Interviewer: What does the binder cover on its target?

Designer: Mostly two helical stretches, with some neighbouring loop. The first offers histidines, a leucine, an alanine and acidic residues; the second brings a proline, a tyrosine and arginines. So the patch is part greasy, part charged. The target is elongation factor G from Aquisphaera giovannonii, possibly just one domain of it, and the binder is a nanobody.

Interviewer: The sequences, then. Target: MALWTVDREFDQPIRHACLTASGGSYVAVFTLRLAPDLDDAAVRFVNAVEDPEVGHWALHIEEGVRAYVETRAAAGFPVGYLRVTLVEITLHPVDSQPYRFREAAVMAMTQAFEAVGVELS
Starting nanobody: EVKLVESGGGLVQPGGSLRLSCAASGSILSLYAVGWYRQTPGKQRDLVADILSDGTIYYGDSVKGRFTISRDNTKNTVYLQMNSLKPEDTAVYYCYGFNALSGSYWGQGTQVTVSS

Here is the predicted structure of the unmutated complex.
């Protein structure tokens, strides 16, 4: 079964917006860096943001990345040889909630694979 | 498809306790996250507690030390033990799940009212 990865190092920003009672707001803002990792067949997630307050937010983002990978496998387009790095994040003290970061991570992975996804032969 | 059904809400005096249950129609082991959020009118749903797929647990700041989330994988049930309840804990409590195919899943909610 051929695995999919990305054809180059690629930064995928995401700004997930949602309407709130006070109007529109950006509820999840971060950047994922995707790169091929031909030495490791797995999908590896790395948090490169060194702020301790970011720690658990990276785990929520990773959950979304893992869900995307599972969706691809179930659809017959499995992912491997891929490193996904969280390189930037902006937290909003009122609007940031874990579930929104999971949703945004799925969106970011989808957009990245549409742009630079490649099947390895 | 996973459906989530909450139970255990009700009216309780300040300082009291309640235990919420969330029954899932499918295996909760297939979920990347399971947990509880709560909502008051005019506000978004706020984290109460999450269990991630690796077993890591997160609590909202206002409930740490008072609430405990747990799960029973053989019963496909997630629990929220709420102790030392305060009037500001009054809200609709939603069971939450996250999976690969459908994303976020929500129950219909159960009302918790803390009133003297």
């Amino acid at each position: 079964m051929a695995l999919w990865t990305v054809d180059r190092e690629f930064d995928q920003p995401i700004r997930h917006a949602c309407l709130t009672a006070s109007g529109g707001s950006y509820v999840a803002v971060f950047t994922l860096r995707l790169a091929p990792d031909l030495d490791d067949a797995a999908v590896r997630f790395v948090n490169a943001v060194e702020d301790p307050e970011v720690g658990h937010w990276a785990l929520h983002i990773e959950e979304g990345v893992r869900a995307y990978v599972e969706t691809r496998a179930a659809a017959g387009f499995p992912v491997g040889y891929l490193r996904v790095t969280l390189v930037e994040i902006t937290l909003h003290p009122v609007d940031s909630q874990p579930y929104r970061f999971r949703e945004a991570a799925v969106m970011a992975m989808t957009q990245a694979f549409e742009a630079v996804g490649v099947e390895l032969s | 498809e996973v459906k989530l059904v909450e139970s255990g809400g009700g009216l309780v005096q300040p300082g009291g306790s309640l235990r919420l249950s969330c029954a899932a129609s499918g295996s909760i082991l297939s979920l990347y996250a399971v947990g509880w959020y709560r909502q008051t009118p005019g506000k978004q749903r706020d984290l109460v507690a999450d269990i991630l797929s690796d077993g890591t647990i997160y609590y909202g700041d206002s409930v740490k030390g008072r609430f405990t989330i747990s799960r029973d994988n053989t019963k496909n049930t997630v629990y929220l033990q709420m102790n030392s309840l305060k009037p500001e804990d009054t809200a609709v409590y939603y069971c939450y799940g996250f999976n690969a195919l459908s994303g976020s899943y929500w129950g219909q909610g159960t009302q918790v009212t803390v009133s003297s």

Designer: Numbering runs straight along each chain. Nobody has measured any of this: the structures and the binding outcomes alike are computed predictions.

Interviewer: The first trial joins two edits, Y32N+Y96E, in CDR1 and CDR3. What would you expect them to do to the strength of binding, if anything?

Designer: Probably weaken it, by a large margin, so the working design stays as it is. In that design, the binder's Y32 lies against the target's E63, R66, A67 and E70, with side-chain H-bonds to E70 and to the backbone of R66. The binder's Y96 rests on Y99 and H-bonds to R102. The variant gives no pose reliable enough to read. Losing two aromatic rings at once may be the problem, but the pair can't be split.

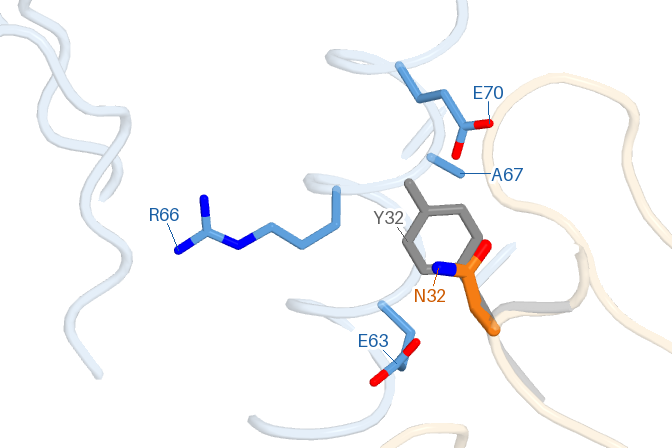
Y32N, with the old side chain gray, the new one orange and target residues E63, R66, A67 and E70 blue, the variant laid onto the earlier design's pose. These views use one predicted model apiece and draw its polar contacts as dashes; a bond that most other predictions lack is treated as absent in the text.

Interviewer: Next is N99L, in CDR3. Real talk, is it bad news for binding?

Designer: Yes, predicted binding suffers, and the edit is dropped. N99 only grazes the target's A67, and L99 has no lasting contact at all. Nearby, the binder's L101 picks up T71. These small shifts don't really explain the drop.

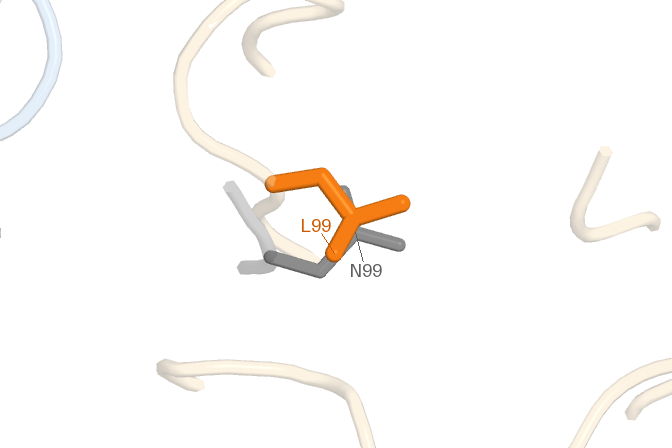
N99L in close-up, with no target residue near enough to be drawn.

Interviewer: Now Y58F in CDR2, which removes one hydroxyl. Positive, negative or null for affinity?

Designer: Positive, most likely, so F58 enters the working design. Both side chains lie against the target's H56, L59 and H60. The tyrosine's hydroxyl has no H-bond to the target in the starting pose, so a plausible reading is that this greasy spot is better off without a polar group.

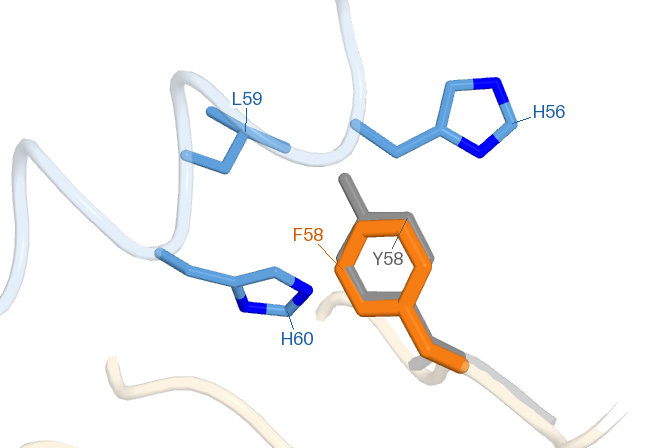
Y58F beside target residues H56, L59 and H60.

Interviewer: S53Y, also in CDR2, swaps a small side chain for a large aromatic one. What would you expect it to do to binding?

Designer: Probably weaken it, and heavily, so S53 stays. S53 H-bonds to the target's E63. With Y53 the model finds no pose it can trust, so there are no new contacts to compare. The ring's bulk may be hard to fit here.

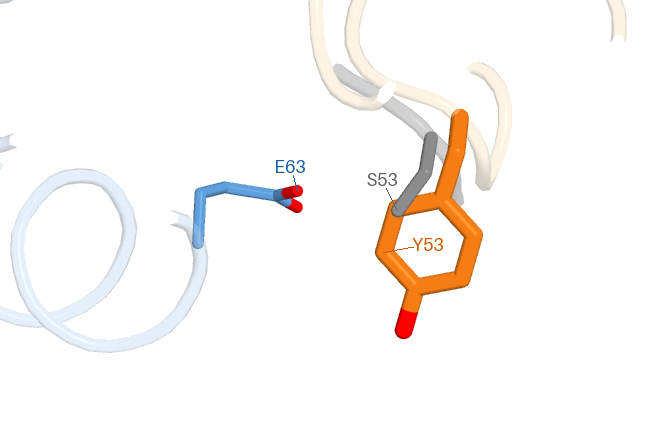
S53Y beside target residue E63, the variant laid onto the earlier design's pose.

Interviewer: Same position, different chemistry: S53R. Is that bad news?

Designer: No, good news: predicted binding rises, and R53 joins F58 in the working design. The contacts alone wouldn't suggest it. The H-bond to E63 goes, R53 only lightly meets the target's E63 and E70, and the binder's L52 loses its contact with H60. The likeliest benefit is charge, a positive side chain close to two negative ones.

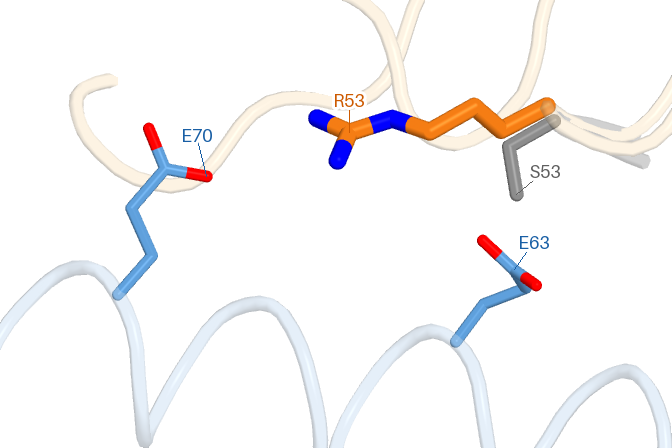
S53R beside target residues E63 and E70.

Interviewer: Over to CDR1 for A33Q. How do you rate it?

Designer: Negative, most likely, and strongly so; A33 is kept. The binder's A33 sits against the target's R102. Q33 leaves no dependable pose. Perhaps there is little room for a longer, polar side chain.

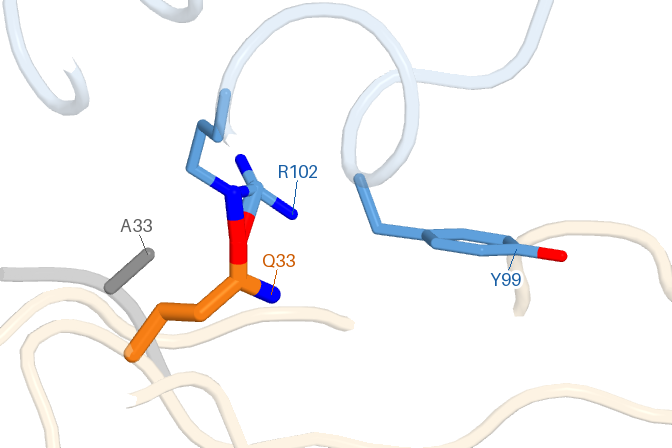
A33Q beside target residues Y99 and R102.

Interviewer: L52K, in CDR2, puts another positive charge on the binder. What should it do to binding?

Designer: Probably weaken it, by a lot, and L52 remains. Yet K52 does form a salt bridge with the target's E63, the residue L52 already touches. Other contacts rearrange: F98 gains E103, A100 gains V106 and L101 gains T71, while Y32 loses both its H-bonds and A33 loses R102. The new salt bridge apparently doesn't repay the disturbance in CDR1.

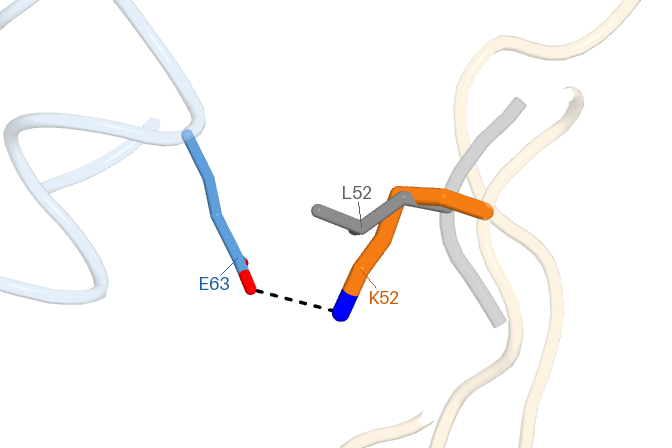
L52K beside target residue E63, the old binder laid onto the new pose.

Interviewer: What about L52F, which keeps the position greasy but adds a ring? Bad news?

Designer: Yes, predicted binding suffers badly, and the edit isn't carried forward. It looks fine on paper, since L52 touches only E63 while F52 reaches L59, H60 and E63. The binder's S104 does lose its contact with E103. Perhaps the ring is too bulky for this spot, even though it finds neighbours.

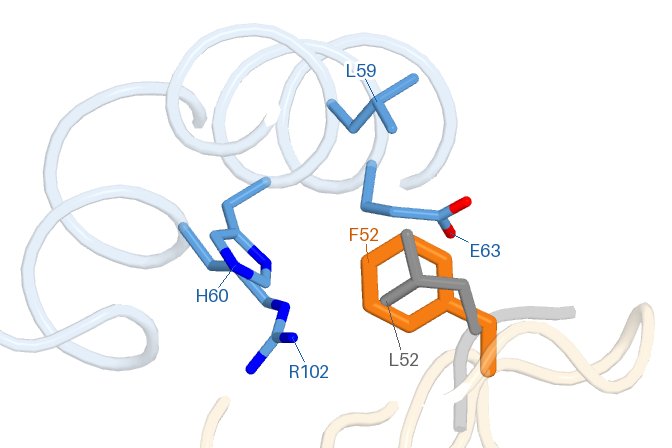
L52F beside target residues L59, H60, E63 and R102.

Interviewer: The next trial pairs F58H in CDR2 with A100W in CDR3. Positive, negative or null?

Designer: Negative, most likely, and by a wide margin; the working design keeps F58 and A100. F58 lies against the target's H56 and H60. A100 touches A67 and E70, and its backbone H-bonds to T71. The pair yields no trustworthy pose. A more polar ring at one site and far more bulk at the other could each do harm, and this trial can't say which does.

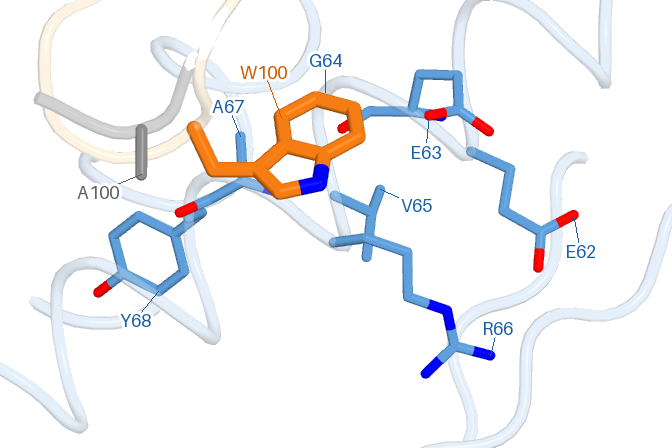
A100W beside target residues E62, E63, G64, V65, R66, A67 and Y68, the variant laid onto the earlier design's pose.

Interviewer: F98W trades one aromatic for a larger one in CDR3. What would you expect?

Designer: Probably much weaker binding, so F98 stays. The phenylalanine lies against the target's G64, A67 and R102. W98 gives no pose worth reading. Since both side chains are aromatic and greasy, size is the natural suspect.

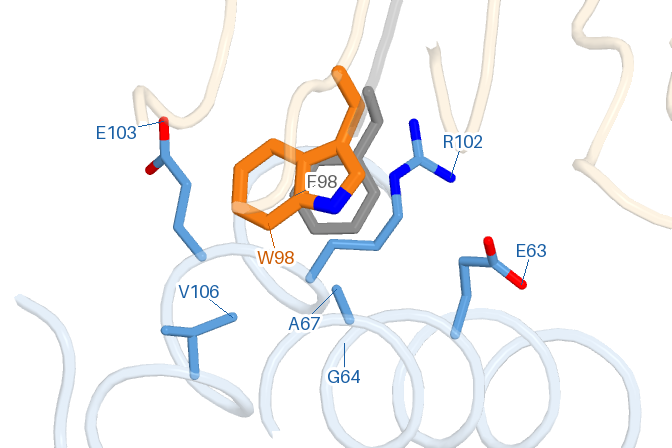
F98W beside target residues E63, G64, A67, R102, E103 and V106.

Interviewer: Another pair: L52I in CDR2 with L101A in CDR3. Is that bad news for binding?

Designer: No, good news: binding is predicted to improve, and both edits enter the working design. I52 keeps the contact with the target's E63 and adds L59. Position 101 has no lasting target contact before or after. It is tempting to credit the isoleucine, which stays greasy and modest in size, but neither edit is tried alone.

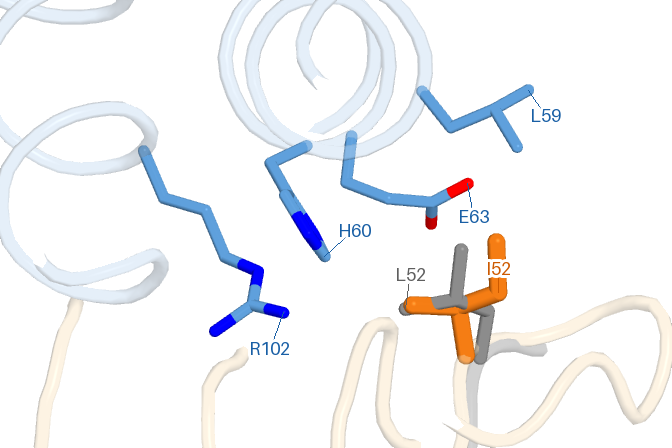
L52I beside target residues L59, H60, E63 and R102.

Interviewer: Back to position 53 with R53Y. How do you rate that one?

Designer: Negative, most likely, so the working design holds on to R53. On contacts, the tyrosine seems the better choice: R53 only brushes the target's E63, while Y53 lies against it and adds a backbone H-bond to it. What goes missing is the positive charge, which probably matters more beside acidic residues.

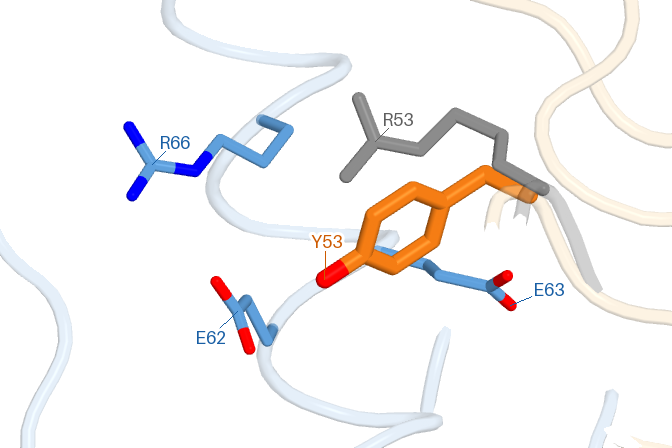
R53Y beside target residues E62, E63 and R66.

Interviewer: A33I returns to CDR1, this time with a greasy side chain. What should happen to binding?

Designer: It probably weakens, severely, and A33 stays. The alanine's contact is with the target's R102, and I33 leaves no pose to rely on. Q33 is polar and I33 is greasy, yet both are predicted to do great harm. What they share is being larger than alanine, so size is the simplest reading.

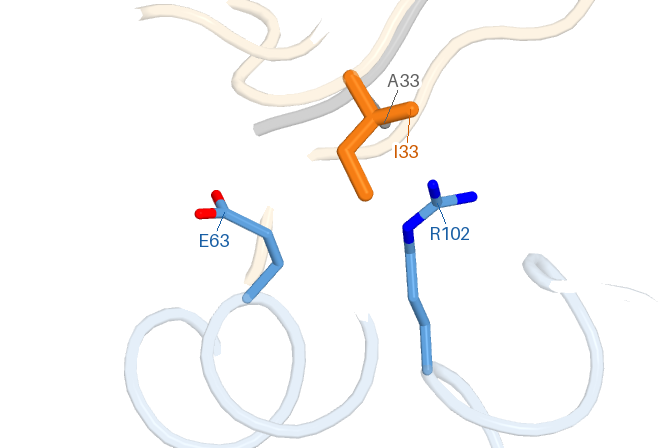
A33I beside target residues E63 and R102, the variant laid onto the earlier design's pose.

Interviewer: I52V+Y96Q trims one side chain in CDR2 and removes an aromatic ring in CDR3. Bad news?

Designer: Yes, predicted binding falls a long way, and neither edit is kept. V52 still touches the target's E63 but loses L59, though the binder's T56 now meets L59. Q96 keeps the H-bond to R102 but loses Y99. The missing ring may count for much of this, but the two edits can't be separated.

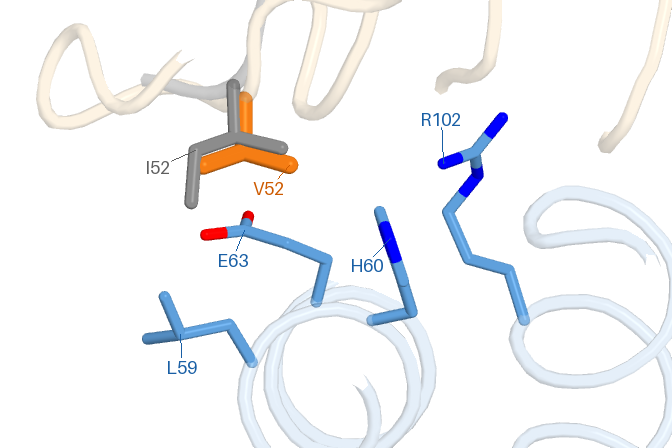
I52V beside target residues L59, H60, E63 and R102.

Interviewer: F58R puts a charge in CDR2. Positive, negative or null?

Designer: Negative, most likely, and heavily; F58 stays. It lies against the target's H56, L59 and H60, and R58 gives no pose to trust. A long charged side chain is probably a poor swap for a greasy ring here.

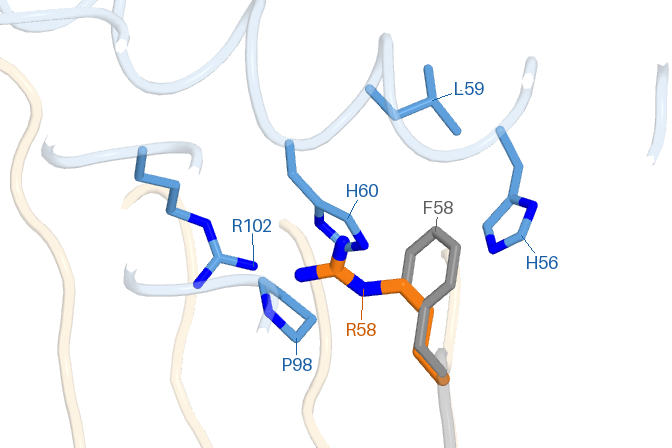
F58R beside target residues H56, L59, H60, P98 and R102, the variant laid onto the earlier design's pose.

Interviewer: And I52Y, back in CDR2?

Designer: Probably a large loss of binding, so I52 stays. Y52 touches the target's L59, H60 and E63 and H-bonds to H60 and R102, more than I52 manages with L59 and E63. Y96 also gains contact with R102, while A33 loses it. As with F52, a large ring looks unwelcome despite its contacts.

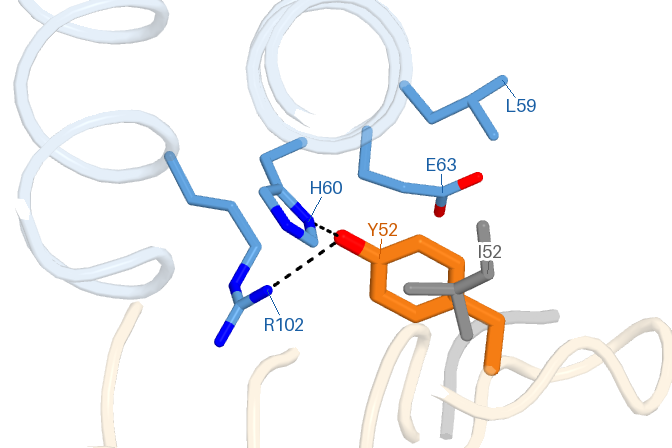
I52Y beside target residues L59, H60, E63 and R102.

Interviewer: So which design comes out on top?

Designer: The one carrying Y58F, S53R, L52I and L101A. It is predicted to bind far more strongly than the starting nanobody, though whether it binds at all is unknown. Its sequence: EVKLVESGGGLVQPGGSLRLSCAASGSILSLYAVGWYRQTPGKQRDLVADIIRDGTIFYGDSVKGRFTISRDNTKNTVYLQMNSLKPEDTAVYYCYGFNAASGSYWGQGTQVTVSS

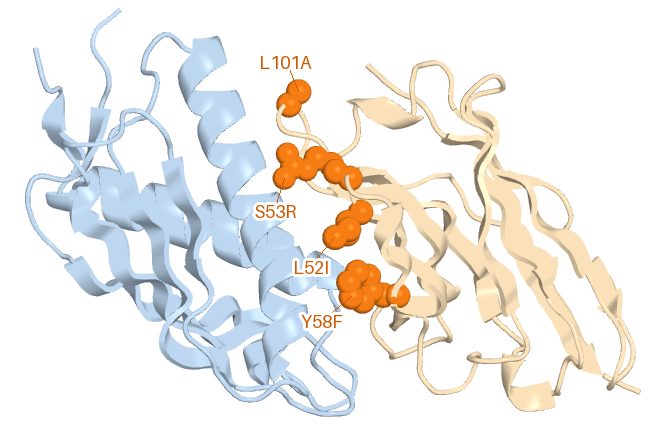
The whole final complex, target pale blue and binder pale orange, with the side chains that differ from the start as orange spheres.

Interviewer: What, then, does this target want from a binder?

Designer: Along the first helical stretch, the predictions favor a plain greasy ring at 58, near H56, L59 and H60; arginine is strongly disfavored there. At 52, by L59 and E63, they favor a mid-sized greasy side chain. Isoleucine is the best seen, though it arrives with L101A, while lysine, phenylalanine and tyrosine all fare far worse. At 53, near E63 and E70, arginine does better than serine or tyrosine.

Interviewer: And the other loops?

Designer: Keep 33 small, beside R102, and keep phenylalanine at 98, where tryptophan looks too big. Asparagine is favored over leucine at 99, for reasons the contacts don't show. Y32 and Y96 hold many contacts and are best left aromatic, but they are only tested in pairs, as is tryptophan at 100. D50, which forms a salt bridge with R102, and the framework residues Y37, D46 and L47, which hold the loop and helix around Q97, P98 and Y99, are never varied, so keeping them is simply the cautious choice.

Interviewer: What should a designer avoid?

Designer: Bulk at tight positions, charge in greasy ones, and trusting contacts alone. K52, F52, Y52 and Y53 all gain interactions at their own position, and all are predicted to bind less well.